Researcher: The target is a DUF2190 family protein from Sphingomonadales: MAYQNGYTQFQPDGFPGMLGNMENWNGLTRTATATIAFGAPAQRSGDKQCAPLVTGGEFIGIAIGHHVITSTNGDSYGQYDNVPLADEAGKIGGLADAAISVGAALNWNTASGRYTTASVSGTVIAVPGAEADTAAAAAGSFFWVRLRRTPS

The starting design is a 77-residue minibinder: SHYMYFDETYGFYALNILVRNKKTGEKEYRVKLFDAEATERDLRRRFRYLRRKGYEILDDEREIIQDFRDFLRRVRQ

Predicted starting complex, target first:
């Protein structure tokens, strides 16, 4: 199968969890206890483990994606996979749940698996330190997330 | 112990180094991605960075360096 351009799940500029600046990031690896999508925020889940971030979870980083889409596992890490998590990054790829302005603080919609500026409520949960590095025009648009370490 | 995995699409190594967070005592793998232009100097800078951030490196640095050399040889051929 050749690489897909223009017809992939991702925009031509990048894919969820892609590092847009390989020199401006830092991270850790943890073992997934459940499926974690590329570009999704993760929480601590016991010793050396992580899980998809949910309400009340301890955010520890955003899952880094490594490659162009395949049909196997899709855009996600499975249970027991080693998951590289960015805990700070200048540019990490994400998908928008709606239009997003540059600089907006970001939350995560667990229902859609996308970043949003909507207020925390229901399926929308906080992602401390995440903000839009670039704009997103509409739902499903790729854009760059900036992740700063939260003070304290 | 350390481990690496390789993204054949983009030619990056994901180097995972086992460390202990000196503040909490917790062990974890800290990850860094390297490409074909990376050097041993970049790797040694990574070791210094981890120590400056309060981590104790638990893996054998000589083994990490050797694996890194093997990576560079492989991607440059």
């Amino acid at each position: 199968m050749a690489y897909q351009n223009g017809y992939t799940q991702f925009q031509p500029d990048g894919f969820p969890g892609m590092l847009g600046n390989m020199e401006n990031w830092n991270g850790l690896t943890r073992t997934a206890t459940a499926t974690i999508a590329f570009g999704a925020p993760a929480q601590r889940s016991g010793d050396k483990q992580c899980a998809p971030l949910v309400t009340g979870g301890e955010f520890i980083g955003i899952a880094i994606g490594h490659h162009v889409i395949t049909s196997t596992n899709g855009d996600s890490y499975g249970q027991y996979d080693n998951v590289p998590l960015a805990d700070e990054a200048g540019k990490i790829g994400g998908l928008a749940d709606a239009a997003i302005s540059v600089g907006a603080a970001l939350n995560w919609n667990t229902a859609s698996g996308r970043y949003t500026t909507a207020s925390v409520s229901g399926t929308v949960i906080a992602v401390p330190g995440a903000e839009a590095d670039t704009a997103a025009a509409a739902a499903g648009s790729f854009f760059w997330v900036r992740l700063r370490r939260t003070p304290s | 112990s350390h481990y690496m995995y390789f993204d054949e699409t983009y030619g990056f190594y994901a180097l995972n180094i086992l460390v202990r967070n000196k503040k909490t005592g917790e062990k974890e793998y800290r990850v860094k991605l390297f490409d074909a232009e990376a050097t041993e100097r970049d790797l040694r800078r990574r070791f210094r960075y981890l120590r400056r951030k309060g981590y104790e490196i638990l893996d054998d640095e000589r083994e990490i360096i050797q694996d890194f050399r093997d990576f560079l040889r492989r991607v440059r051929q």

Where do they meet?

Modeller: The binder's third strand pairs with the target's backbone at G27 and T29. Its first helix lies against target N26, and a loop reaches target H66 and H67. Every structure and binding effect here is predicted, not measured.

Researcher: Binder F34, on strand three, has no steady target contact. What is the expected binding outcome of F34Y?

Modeller: Probably improved binding. Y34 only grazes target M22, while binder K32 gains a hydrogen bond to the backbone of target E23, so the benefit may be indirect. This design becomes the incumbent, the base for further swaps and comparisons.

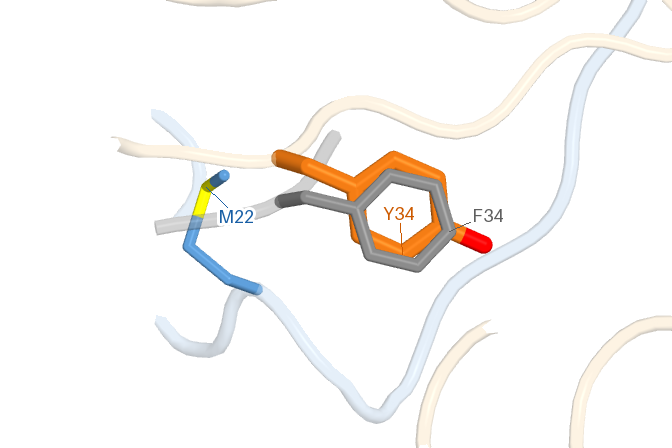
F34Y beside target M22, with the old side chain gray, the new one orange and target residues blue. Only one of the repeated predictions is pictured each time, with dashes for its possible hydrogen bonds; the discussion ignores those that don't recur across predictions.

Researcher: On that strand, E28 brushes target L28, V31 pairs with target G27 and packs among its neighbours, and K32 hydrogen-bonds to the target backbone at E23 and W25. Do E28W, V31D and K32F together make association less stable?

Modeller: Yes, much less stable in the prediction, with no reliable pose. Burying aspartate could be costly, but the swaps aren't separated.

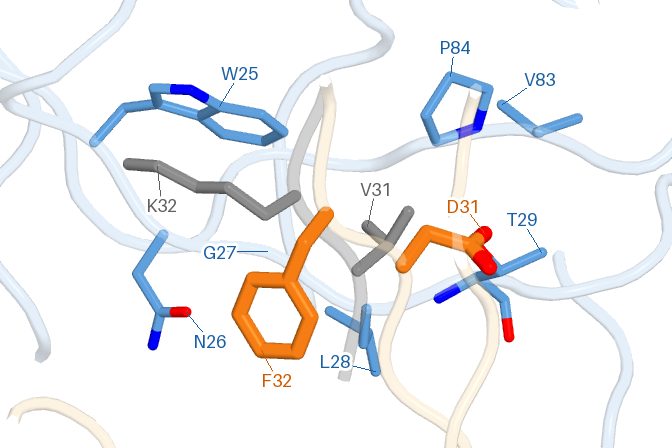
V31D and K32F with target W25 through T29 and P84.

Researcher: Binder V31 nestles against target W25, G27, L28 and P84. Is binding impaired by V31Q alone?

Modeller: Yes, predicted binding is severely impaired, and the binder can't be confidently placed. This largely nonpolar patch probably suits a compact, strand-favoring valine better than a longer, polar glutamine.

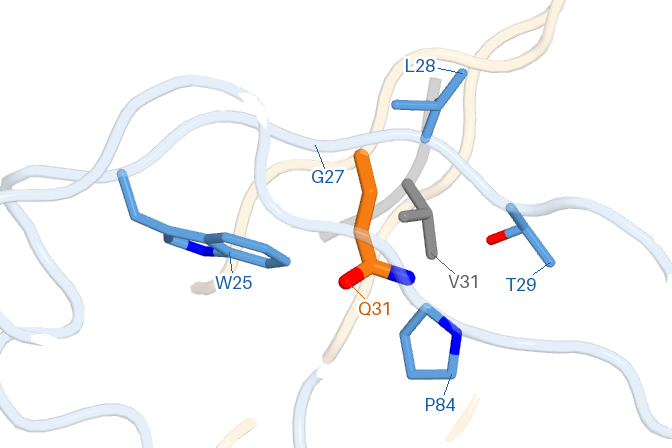
V31Q with target W25, G27, L28 and P84.

Researcher: Y49, on the binder's first helix, rests against target N26 and hydrogen-bonds to target E88. How would Y49A change the interaction?

Modeller: It would be expected to weaken it, leaving the pose uncertain. Alanine lacks both the packing ring and the bonding hydroxyl, which likely explains the loss.

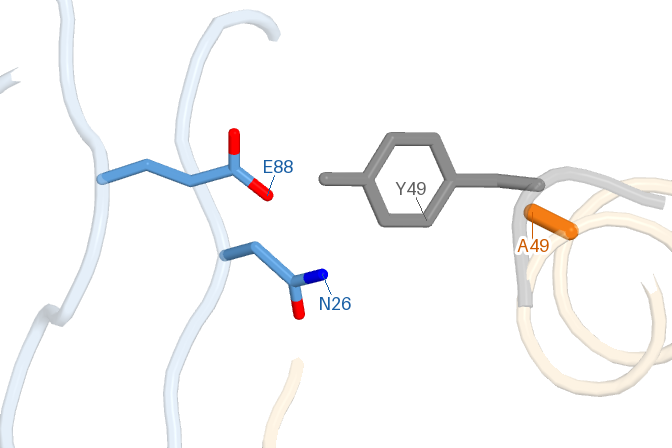
Y49A with target N26 and E88.

Researcher: Binder R30, on strand three, touches target G27 and L28, bonds to that glycine's backbone and forms a salt bridge with target D87. What is expected of R30P?

Modeller: Probably greatly diminished binding, without a dependable pose. Proline removes the charge and the backbone NH, and may distort the pairing strand.

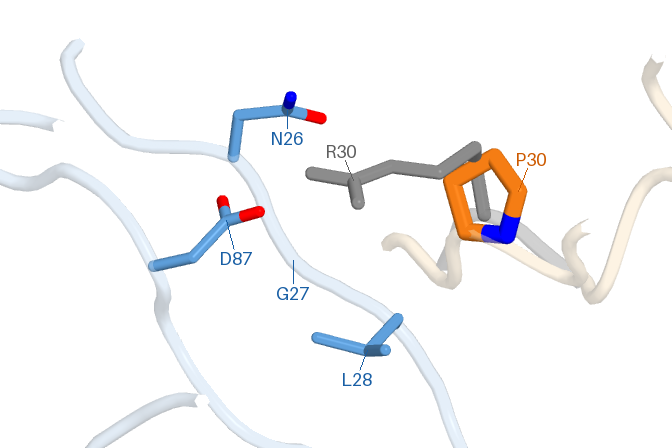
R30P with target G27, L28 and D87.

Researcher: Does R30Y, replacing the same arginine, make association less stable?

Modeller: Yes, far less stable as modelled, and no clear pose emerges. Tyrosine suits strands, so the likelier problems are the lost salt bridge and a bulky, rigid ring.

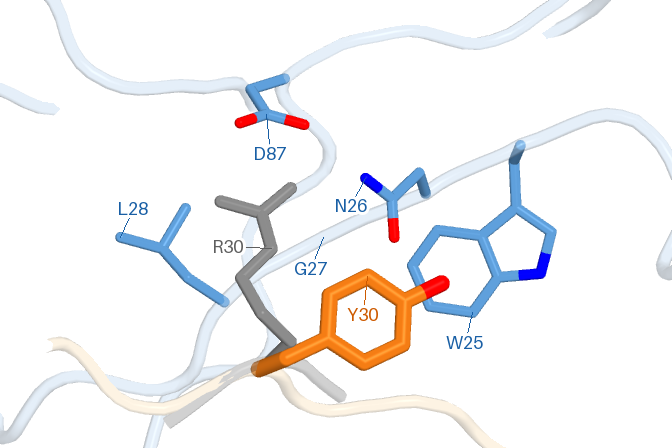
R30Y with target W25 through L28 and D87.

Researcher: Binder Y34 just skims target M22. Is binding impaired by Y34W?

Modeller: Yes, it's predicted to be impaired. W34 holds no steady target contact, but so small a contact change doesn't explain the result. Y34 stays.

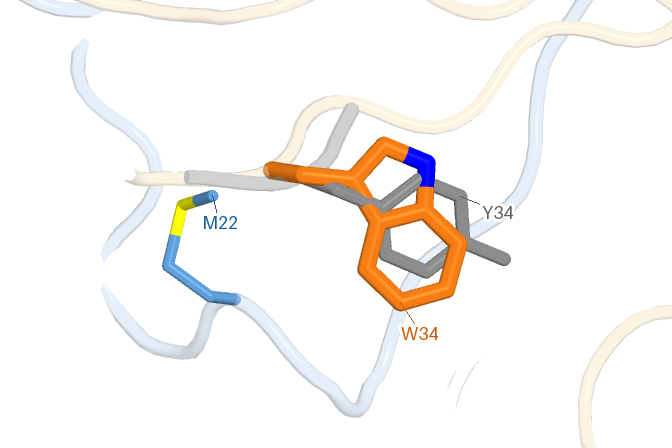
Y34W beside target M22.

Researcher: Back to binder Y49, against target N26 and E88. How would Y49K change the interaction?

Modeller: It would weaken it sharply, by prediction, with no trustworthy placement. Lysine might in principle pair with target E88, but a flexible charged chain apparently can't replace the ring.

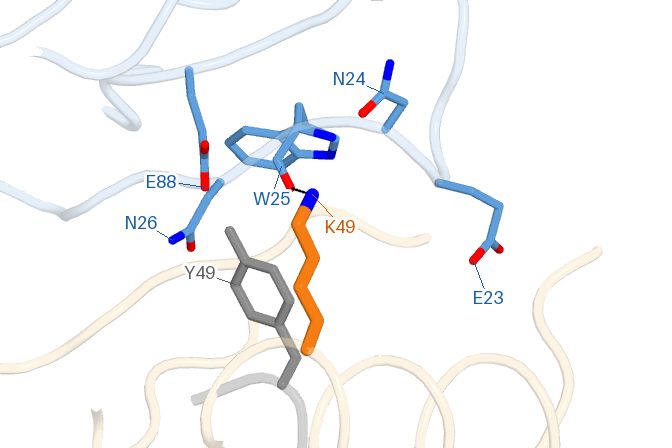
Y49K with target E23 through N26 and E88.

Researcher: Binder F12, on strand two, touches target H66, while V31 and K32 both lie against target W25. What should we expect from F12M, V31Q and K32M together?

Modeller: Probably much diminished binding, with the pose unresolved. V31Q alone does comparable damage, so this design says little about the other swaps.

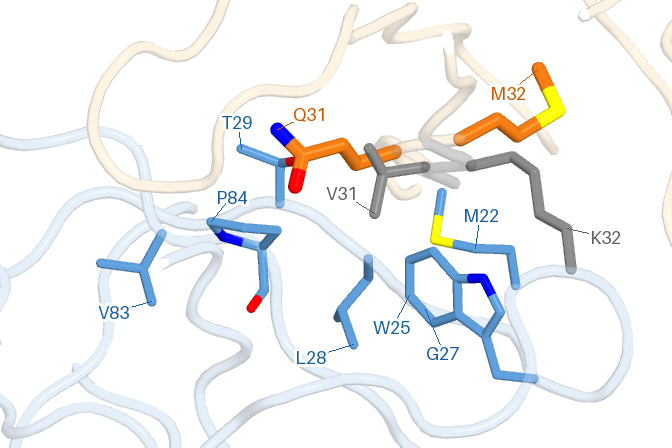
V31Q and K32M with target M22, W25, G27 and L28.

Researcher: R45, on the binder's first helix, forms a salt bridge with target E23. Does R45A destabilize association?

Modeller: No, computed stability is about the same. A45 loses contact, while binder Y10 meets target F15 and binder L33 meets target L19. The bridge seems dispensable, or those contacts compensate. The incumbent keeps R45.

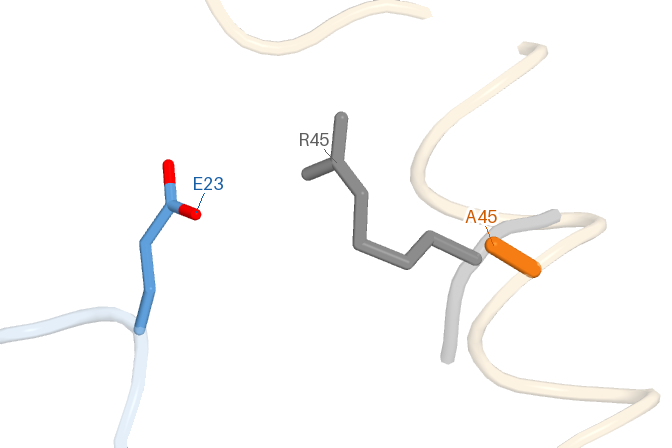
R45A beside target E23.

Researcher: Is binding impaired by R30M, at the binder arginine that reaches target G27, L28 and D87?

Modeller: Yes, impaired in the prediction, with an uncertain pose, though less than with proline or tyrosine. Methionine may mimic arginine's flexible stem while missing its charged tip.

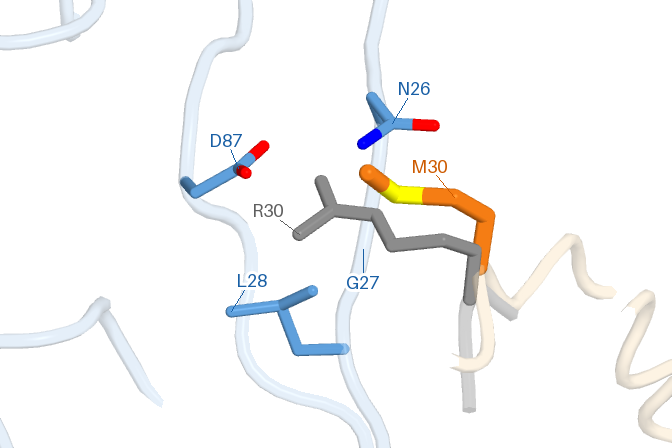
R30M with target G27, L28 and D87.

Researcher: Binder N16, on strand two, hydrogen-bonds to target T29. How would N16T change the interaction?

Modeller: It would weaken the modelled interaction. No firm pose shows why, but threonine may be too short to keep that bond.

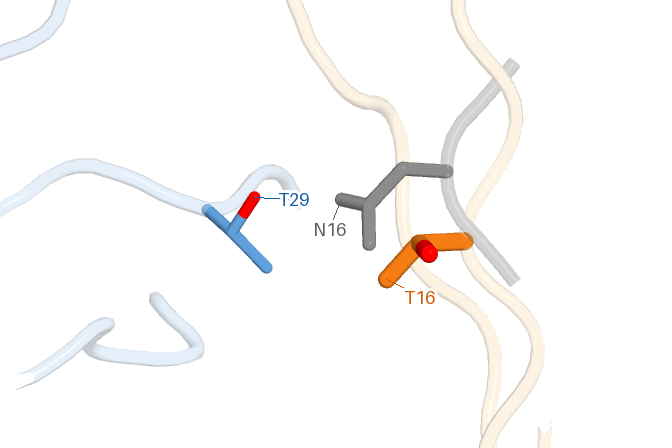
N16T beside target T29.

Researcher: Binder Y55, on strand four, hydrogen-bonds to target R149. What is the expected outcome of Y55D?

Modeller: Probably diminished binding, with the placement in doubt. Aspartate complements arginine's charge, but may lack the necessary reach.

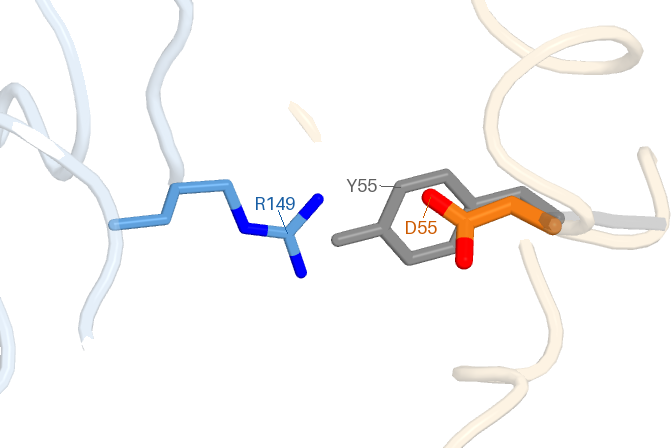
Y55D beside target R149.

Researcher: Binder loop residue Y10 contacts target F38, H66 and H67. On strand three, Y29 pairs with target T29 and Y34 grazes target M22. Do Y10I, Y29S and Y34L make association less stable?

Modeller: Yes, predicted stability falls steeply, and no pose is convincing. Losing three aromatic rings may cost packing, but no single swap can be blamed.

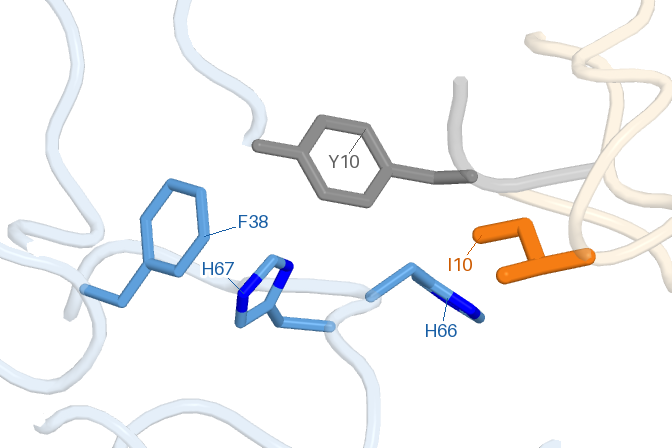
Y10I with target F38, H66 and H67.

Researcher: Binder K23, in a loop, hydrogen-bonds to target S152. K27 on strand three has no steady partner, and K53 on the first helix brushes target E88. Is binding impaired by K23R, K27E and K53R?

Modeller: Not at all; predicted binding is greatly enhanced. R23 bonds to the backbone of target S152, E27 lightly touches target K48, and R53 forms a salt bridge with target E88, despite the like-charged target R149 nearby.

The pose also shifts. Binder F12 moves from target H66 to M22, binder E26 pairs with target R30, binder Y29 meets target K48, and binder V31 leaves target P84. Better charge matching is plausible, but credit belongs to the set. All three join Y34 in the new incumbent.

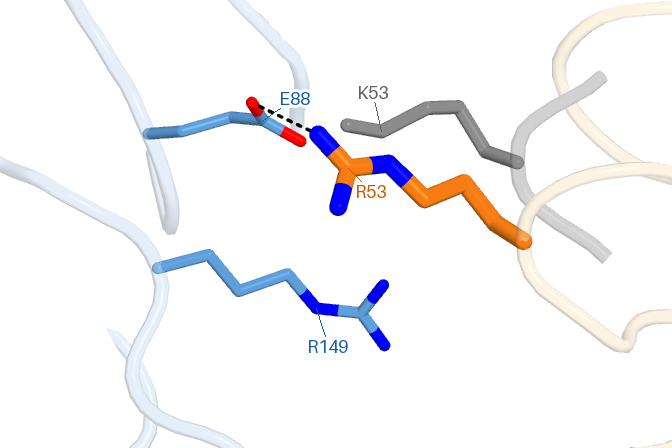
K53R with target E88 and R149.

Researcher: Binder F12 now touches target M22. On strand three, V31 still pairs with target G27, and L33 contacts target M22 and W25. How would F12M, V31P and L33Y change the interaction?

Modeller: They would be expected to weaken it greatly. M12 and P31 retain their packing and Y33 adds target L19, but the backbone bond from position 31 disappears, and binder R30 loses target N26 and L28. Proline, lacking an NH, is the likeliest cause, though it isn't isolated.

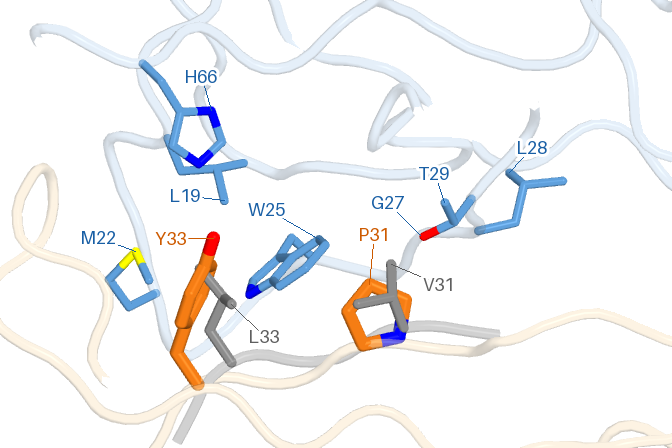
V31P and L33Y with target L19, M22, W25 and G27.

Researcher: What is expected from F12M alone, at that contact with target M22?

Modeller: Probably improved binding. M12 keeps the contact, and salt bridges appear from binder E28 to target R30 and binder R53 to target D87, although binder R30 loses its bond to target N26. Flexible methionine may let the interface settle more favorably. The incumbent takes M12.

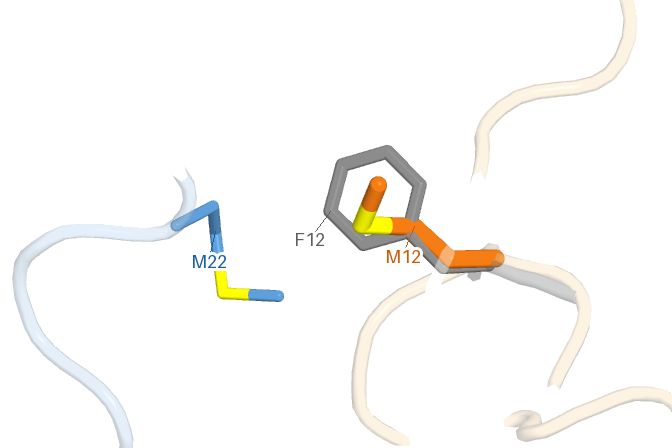
F12M beside target M22.

Researcher: Binder Y29 pairs backbones with target T29 and leans on target K48. Does Y29N make association less stable?

Modeller: No, modelled stability is about the same. N29 keeps the backbone bond, probably the essential part. Its packing and the two newly formed salt bridges go, while binder E27 pairs with target K48. The incumbent stands.

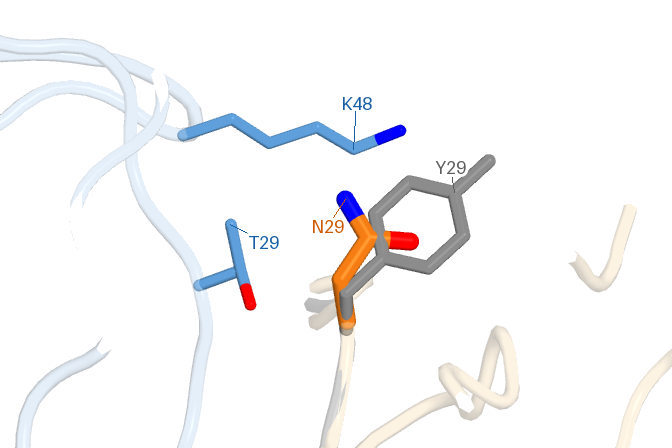
Y29N with target T29 and K48.

Researcher: Binder E26, on strand three, forms salt bridges with target R30 and R44. Is binding impaired by E26D?

Modeller: No, it's predicted to be preserved. The shorter D26 keeps only target R44, and binder R53 loses target D87. Retaining a negative charge here may suffice. The swap isn't carried forward.

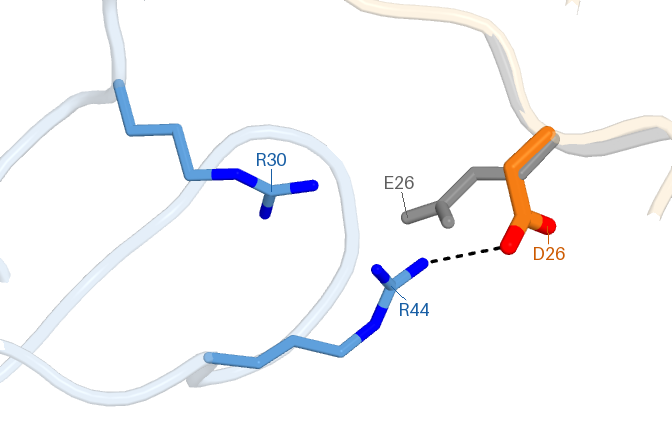
E26D with target R30 and R44.

Researcher: Which design ranks highest overall?

Modeller: The one carrying F12M, K23R, K27E, F34Y and K53R. It has a confidently modelled interface and is predicted to bind far better than the start: SHYMYFDETYGMYALNILVRNKRTGEEEYRVKLYDAEATERDLRRRFRYLRRRGYEILDDEREIIQDFRDFLRRVRQ

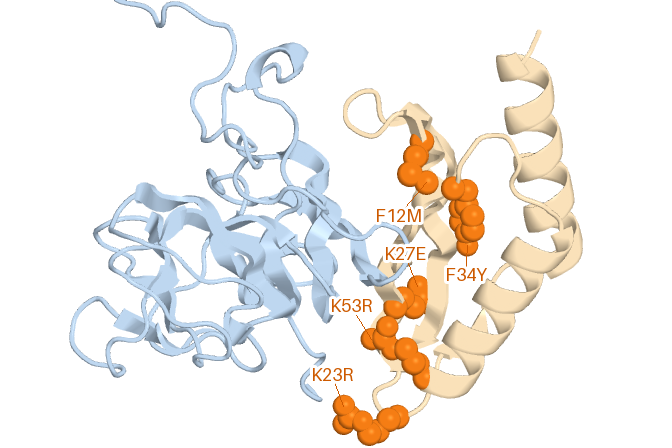
The final complex, with the target pale blue, the binder pale orange and side chains that differ from the start as orange spheres.

Researcher: So what does this target want from a binder?

Modeller: The predictions favor a strand paired with target G27 and T29, bearing arginine at binder position 30 for target D87 and compact, nonpolar valine at 31 for target W25 and L28. Around it they favor binder Y49's ring and hydroxyl against target N26 and E88, hydrogen bonds from binder N16 and Y55, flexible methionine at 12 and tyrosine at 34. Binder R23, E27 and R53 are favored as a group.

R45A, Y29N and E26D each appear tolerated. The predictions argue against proline in the pairing strand, a polar residue at binder position 31, an uncharged one at 30, tryptophan at 34, losing the ring at 49, and shorter side chains at 16 or 55.